# Nanobody variants against a peptidylprolyl isomerase

Target peptidylprolyl isomerase: MGVNVQHHEEGTGAQPTPGQTVTIDYTGYLKDESKPDNKGNKFDSSIGRGDFVTKIGVGQVIKGWDEGVVQMKVGGKATLEISSDYGYGARGFPGHIPPNSDLIFDVHLKNVQ

Starting nanobody, numbered sequentially along the chain: QVQLQESGGGLVQPGGSLRLSCAASGFIFRLLLMLWVRQAPGEGREWVSVINLDDGSTYYADSVKGRFTIARDNVKNTLYLLMDSLKSDDTAVYYCAAVQHLPRPESPSFHWGQGTQVTVSS

This is the structural model for those sequences.
């Protein structure tokens, strides 16, 4: 339940604190345990659409990101495994993310300011 | 920044048709999703239809399936909602919205238009 952070690269820069602005490159997948690395259908990626810039830890992103990204350091790469209640919940995102979907995000934390 | 402007609302009799338009401007990168959301007086917002701008797939609420069609004209950067067989319970303010990135929750973080009123009344 919640978010599990699997660090692939620790990063050597700053660790974000709630309220700071992060710059992130990401790819998000629906979790599918029948697939390699539990990565089902990709539902979003920042690739080709500019890096994602947001405040972190203050509810401007799903809860799994607010709690997961603050565990990273700039330069770091991690996989966030997010339970549905820390994602889009029972509602999902109609037409795009089904109800009660667990999520896998690959995340590269590029900057904190 | 994305700016969205709806048009095409109005008063129509039951069984009638309308086409709503949403002109989009001001974005540098392509959007992921566009959607129509409606709000009737005293009710919460209802997601009416969604289009995925990468693959063209569409979603419709059960209440509008078979009657409404979402479409986009990439040349004009305009989103449409074609509404047929309108019923009195389709009366609402219709908003256009755009999503550039998930994982943002639904909220003020979407780009929203001003809304256009649709009234279905005899």
């Amino acid at each position: 339940m919640g978010v599990n952070v699997q660090h692939h690269e620790e990063g050597t820069g700053a660790q974000p604190t709630p309220g700071q602005t992060v710059t992130i490159d990401y790819t998000g997948y629906l979790k599918d345990e029948s697939k390699p690395d539990n990565k089902g259908n990709k539902f979003d990626s920042s690739i080709g659409r500019g890096d994602f810039v947001t405040k972190i830890g203050v509810g401007q992103v799903i809860k799994g990101w607010d709690e997961g990204v603050v565990q990273m350091k700039v330069g770091g790469k991690a996989t966030l495994e997010i339970s549905s209640d820390y994602g889009y919940g029972a509602r999902g995102f109609p037409g795009h993310i089904p109800p009660n979907s667990d999520l896998i995000f690959d995340v590269h934390l590029k900057n904190v300011q | 920044q994305v700016q969205l402007q709806e048009s095409g609302g109005g008063l129509v009799q039951p069984g009638g048709s309308l086409r709503l338009s949403c002109a989009a401007s001001g974005f540098i990168f392509r959007l992921l999703l566009m959607l129509w959301v409606r709000q009737a007086p005293g009710e919460g917002r209802e997601w009416v239809s969604v289009i995925n701008l990468d693959d063209g797939s569409t979603y419709y609420a059960d209440s509008v399936k078979g009657r409404f069609t979402i479409a986009r004209d990439n040349v004009k950067n305009t989103l449409y909602l074609l509404m047929d067989s309108l019923k009195s319970d389709d009366t609402a303010v219709y908003y256009c919205a755009a999503v550039q990135h998930l994982p943002r929750p639904e909220s003020p973080s979407f780009h929203w238009g001003q809304g256009t009123q649709v009234t279905v009344s005899s």

All structures and effects on binding are computed predictions, not measurements.

## 1. H101G and E106L

In the binder's CDR3, H101 contacts target Y26 and F52 and hydrogen-bonds to the G50 backbone, while binder E106 forms a salt bridge with target R91. Together, H101G and E106L are predicted to diminish binding sharply. No reliable complex emerges, plausibly because both ring and charge are lost.

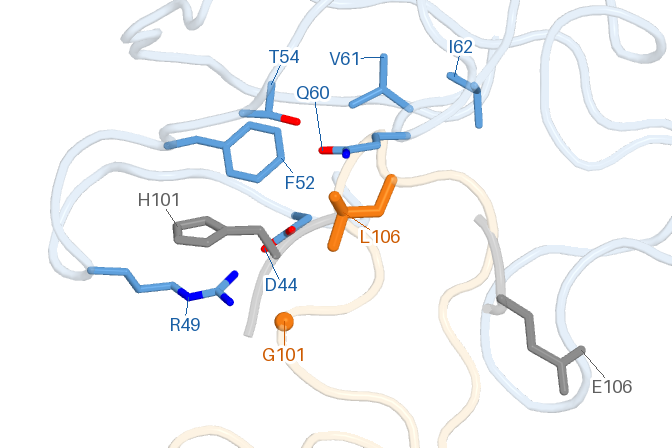
H101G and E106L near target R49, F52 and Q60, with old side chains gray, new ones orange and target residues blue. Here and below, any dashes link polar atoms that lie close in one sampled model; the text counts only contacts that most of the models share.

## 2. L102H

L102H replaces a CDR3 leucine that touches target F43, D44, F93 and H96 and hydrogen-bonds through its backbone to D44. The swap is computed to be strongly unfavorable. The binder's placement becomes uncertain; histidine may be too polar for this largely aromatic site.

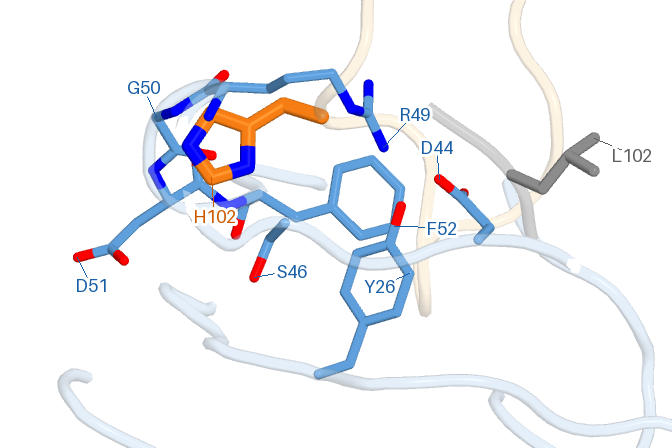
L102H superposed on the earlier pose, near target Y26, D44 and F52.

## 3. L102S

L102S puts serine in place of the same leucine, beside target F43 and F93. Predicted binding diminishes steeply. The variant has no dependable pose, and a small hydroxyl side chain probably cannot replace the nonpolar packing.

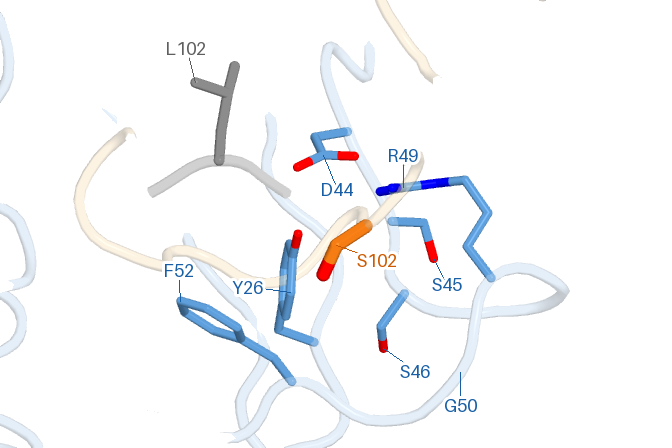
L102S overlaid on the earlier pose, with target Y26, D44 and R49.

## 4. E106Q

E106Q neutralizes the binder glutamate paired with target R91. This is computed to be highly unfavorable. No convincing complex forms, and because glutamine is similar in size, the lost charge is the likely cause.

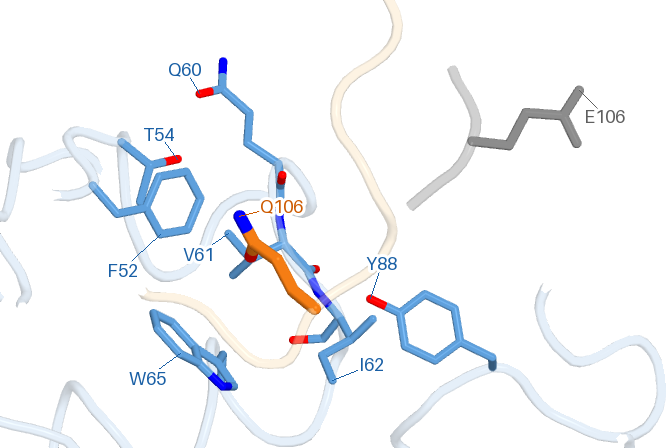
E106Q superposed on the earlier pose, near target Q60, W65 and Y88.

## 5. L102Y

L102Y substitutes a ring for the binder leucine that contacts target F43, F93 and H96. The variant is predicted to diminish binding greatly. Its contacts are unresolved, but tyrosine may be too bulky here.

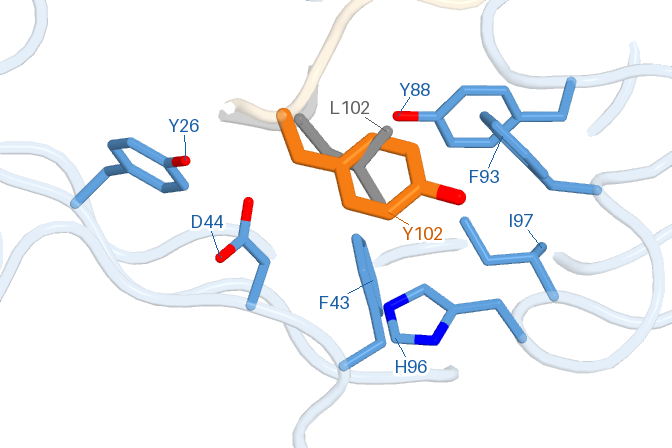
L102Y among target F43, F93 and H96.

## 6. L102R

L102R introduces a positive charge where the binder leucine meets target D44 and its aromatic neighbors. The computed effect is severely unfavorable. With no trustworthy pose, there is no sign of pairing with D44. All four replacements suggest a need for leucine's size and nonpolar character.

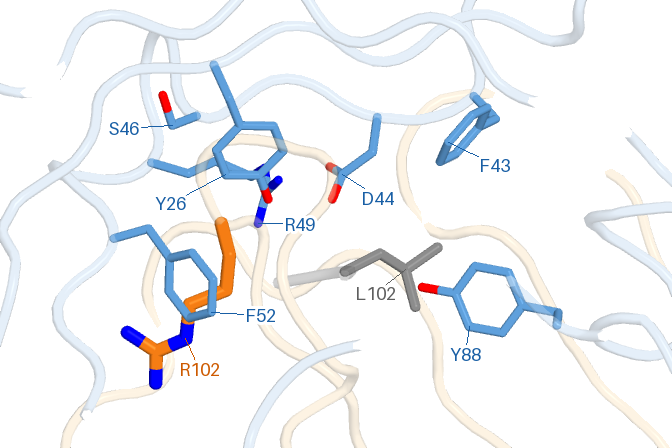
L102R overlaid on the earlier pose, with target F43, D44 and Y88.

## 7. F29Y

F29Y adds a hydroxyl to the CDR1 ring lying against target R49 and G50. Binding is predicted to diminish sharply. The binder cannot be placed reliably, so the contacts leave this sensitivity unexplained.

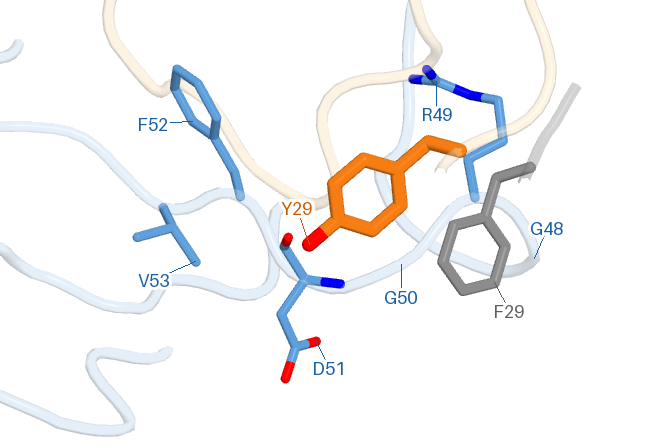
F29Y superposed on the earlier pose, beside target R49 and G50.

## 8. Q100W

Q100W enlarges a CDR3 residue whose backbone hydrogen-bonds to target R49. It is computed to be very unfavorable, and the starting design remains the current lead. The pose is uncertain; the indole may crowd or distort the loop.

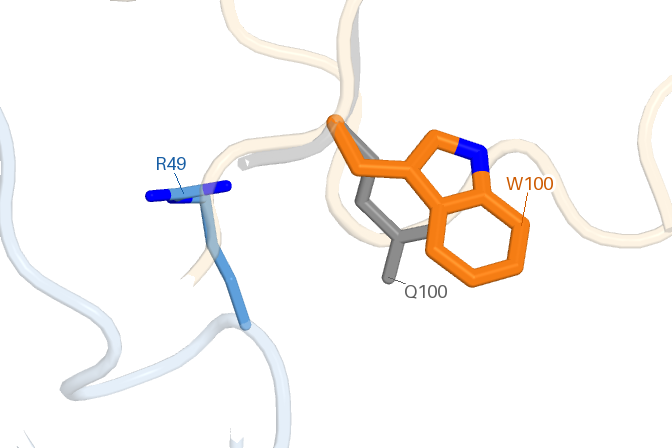
Q100W overlaid on the earlier pose, with target R49.

## 9. P103V

P103V alters the CDR3 proline that sits among target Y26, F52, W65 and F105 and shares a backbone hydrogen bond with I62. The swap is predicted to boost binding and gives the new current lead. Valine keeps these contacts except Y26 and adds a backbone hydrogen bond to target Y88, while binder N52 bonds to target H96. Its compact side chain may preserve the fit while offering an amide hydrogen that proline lacks.

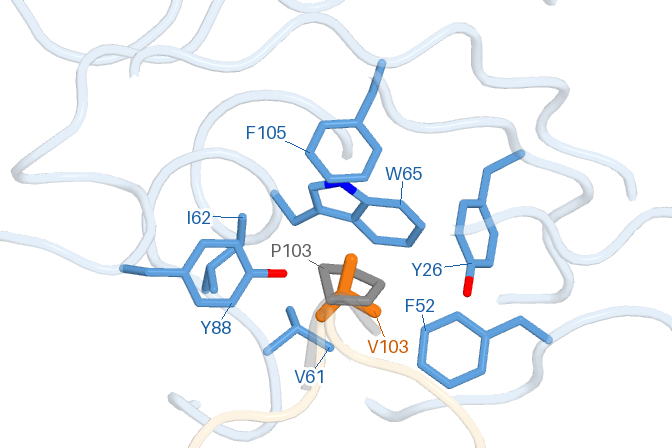
P103V among target F52, W65, Y88 and F105.

## 10. R30Q

R30Q changes a CDR1 arginine that hydrogen-bonds to target R49 through both backbone and side chain. Predicted binding is essentially unchanged, and the swap is dropped. Glutamine retains the bonds and also rests against R49, suggesting the charge is dispensable.

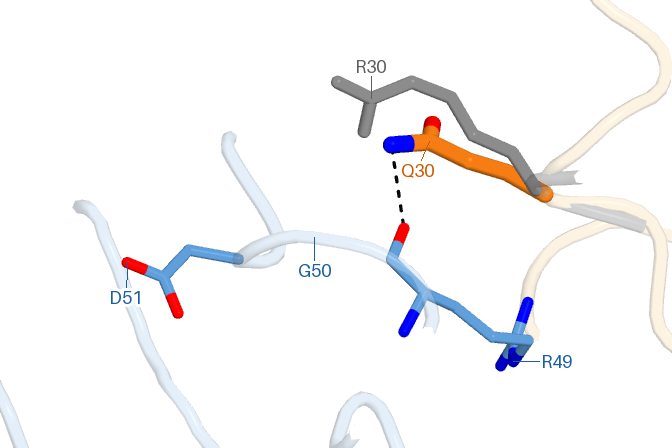
R30Q beside target R49, G50 and D51.

## 11. V99L

V99L lengthens a CDR3 residue that only grazes target F93. The computed effect is neutral, so the current lead stands. Leucine reaches F93 as binder W47 loses it, and these shifts may cancel.

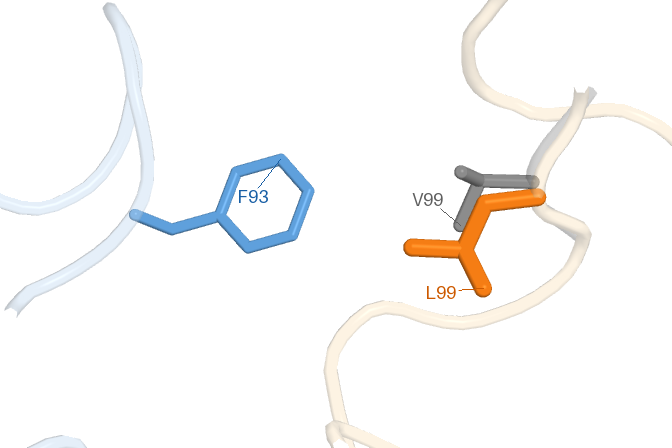
V99L beside target F93.

## 12. P105L

P105L replaces a CDR3 proline resting on target V61. Binding is predicted to hold steady, and proline stays. Leucine contacts target Q60, V61 and I62 and forms a backbone hydrogen bond with Q60. Possibly offsetting this, binder N52 and L102 lose target H96 and F43, respectively.

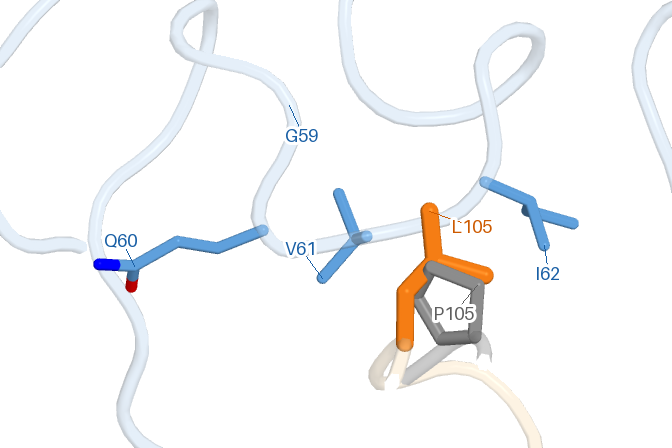
P105L with target Q60, V61 and I62.

## 13. L31H

L31H affects a CDR1 residue in marginal contact with target R49. The variant is computed to be neutral and is set aside. Histidine is equally peripheral, which probably explains the tolerance.

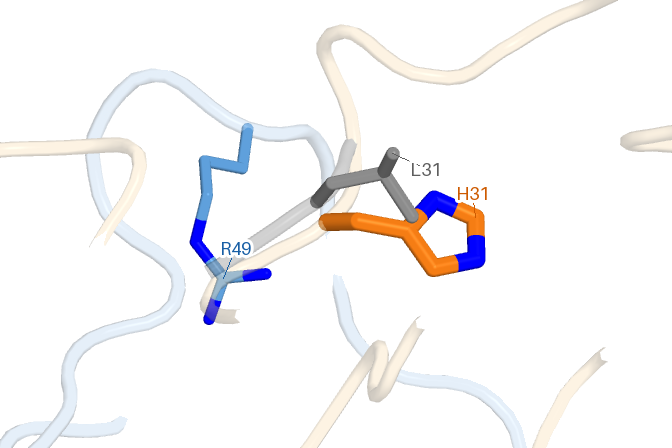
L31H near target R49.

## 14. V103Y

V103Y enlarges the binder valine enclosed by target F52, W65 and F105. This is predicted to diminish binding drastically. No credible pose remains, likely because the pocket cannot accommodate the ring.

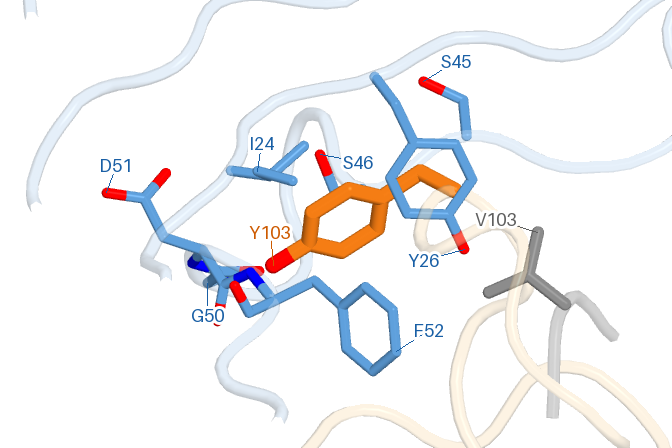
V103Y superposed on the earlier pose, near target I24, Y26 and F52.

## 15. Y59N

Y59N shortens the CDR2 residue lying on target P94 and G95. The swap is computed to be strongly favorable and joins P103V in the current lead. Asparagine hydrogen-bonds to the G95 backbone, binder W47 and V50 also reach G95, and binder L35 replaces W47 against target F93. A small polar side chain may let this target loop sit closer.

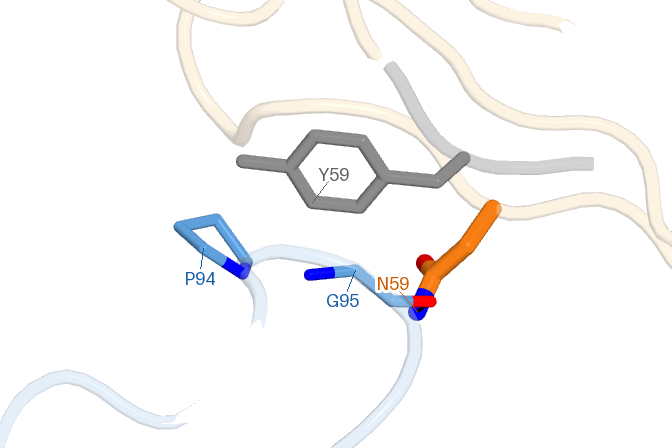
Y59N beside target P94 and G95.

## 16. V50L and R104V

V50L changes a CDR2 contact with target G95. R104V removes a CDR3 arginine that touches target F52 and hydrogen-bonds to T54 and the V53 backbone. Predicted binding stays level, and neither swap is kept. The G95 and F52 contacts persist without the hydrogen bonds, which either matter little or are compensated.

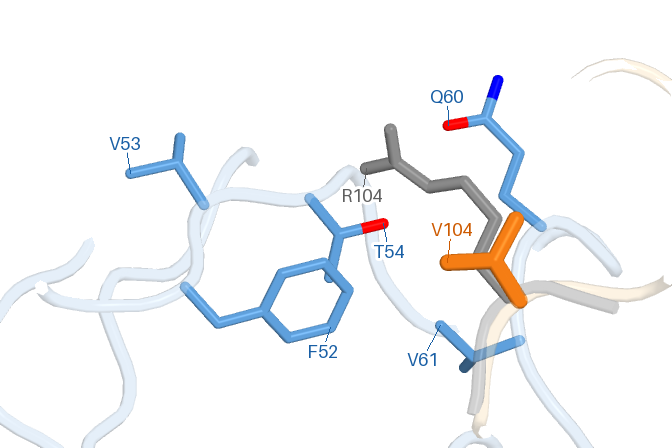
R104V with target F52, V53 and T54.

## 17. V103P and P108R

V103P restores proline where binder valine fills the aromatic pocket and bonds to target I62 and Y88. P108R replaces a CDR3 proline with no consistent target contact. The pair is predicted to boost binding, and both swaps enter the current lead. Binder R108 hydrogen-bonds to the target G59 backbone and lies against Q60. Binder P103 gives up only the Y88 bond, while L102 gains target F43 and I97. The arginine's reach may help, but neither swap is isolated here.

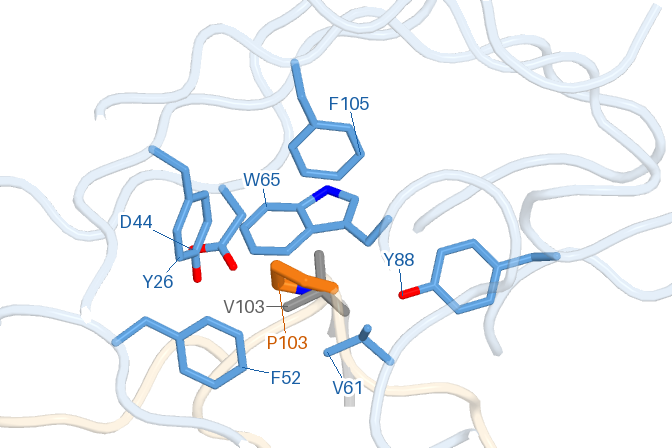
V103P among target Y26, F52, W65 and F105.

## 18. N52S and S109M

N52S alters a CDR2 residue that brushes target H96, and S109M a CDR3 residue touching target F93. The combination is computed to be strongly unfavorable. Serine stays peripheral and methionine adds target Y88, but binder R30 and R104 lose backbone hydrogen bonds to target R49 and Y88, and binder L32 leaves target D44. The loops may be displaced, through either swap or both.

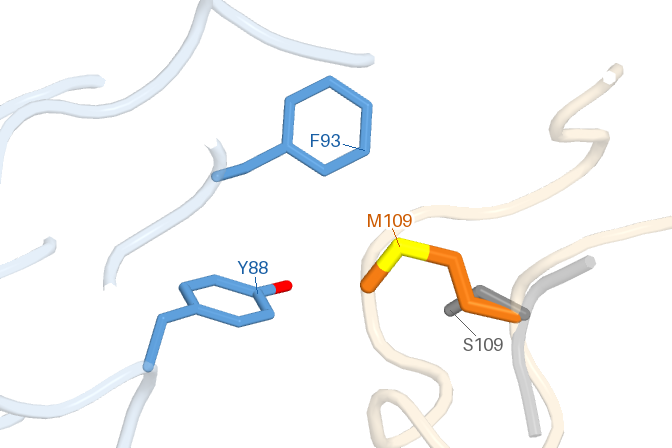
S109M beside target Y88 and F93.

## 19. P103M

P103M puts a long, flexible side chain where binder proline meets target Y26, F52, W65 and F105. Predicted binding diminishes greatly. Methionine trades target F105 for V61, and binder L102 loses its packing against target D44 and I97. Methionine bonds to target Y88 as valine does, so excess length is the likelier problem.

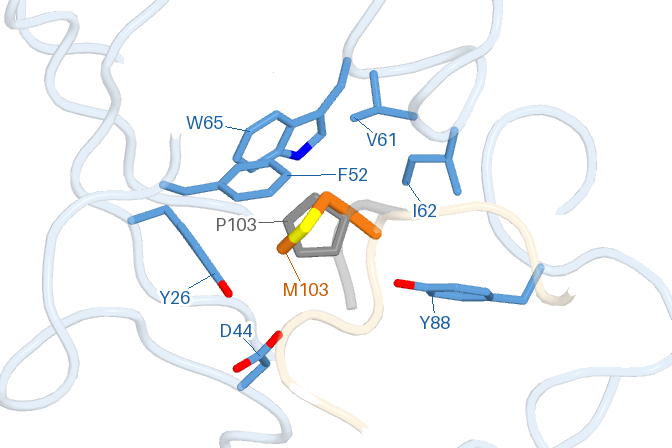
P103M among target Y26, F52, V61 and W65.

## What the predictions favor

The best design is variant 17, which differs from the start by Y59N and P108R and is predicted to bind far better: QVQLQESGGGLVQPGGSLRLSCAASGFIFRLLLMLWVRQAPGEGREWVSVINLDDGSTNYADSVKGRFTIARDNVKNTLYLLMDSLKSDDTAVYYCAAVQHLPRPESRSFHWGQGTQVTVSS

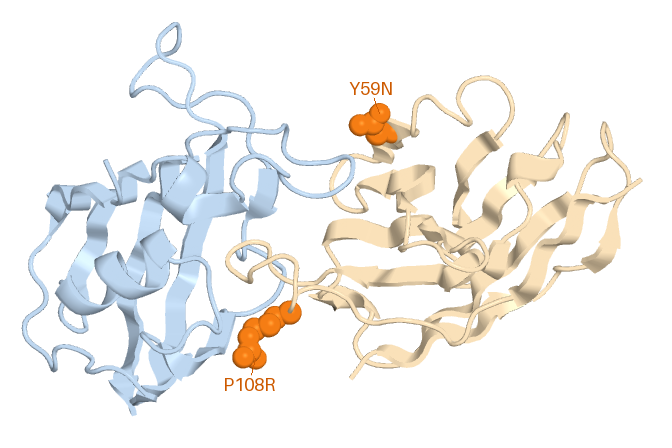
The final complex, with the target pale blue, the binder pale orange and side chains that differ from the start as orange spheres.

CDR3 carries most of the modelled interface. The predictions favor leucine at binder position 102, against target F43, F93 and H96, and compact proline or valine at binder position 103, in the pocket of target F52, W65 and F105. They also favor a negative charge at binder position 106, opposite target R91. At the edges, they prefer binder N59 bonding to the target G95 backbone. Binder H101 and R108 also appear useful, though each is tested only in a pair.

The predictions argue against polar, charged or aromatic replacements at binder position 102, long or bulky ones at 103, and neutralizing 106. F29Y, Q100W and the N52S/S109M pair are likewise disfavored. Binder positions 30, 31, 50, 99, 104 and 105 tolerate the swaps tried, but added contacts alone do not reliably boost predicted binding.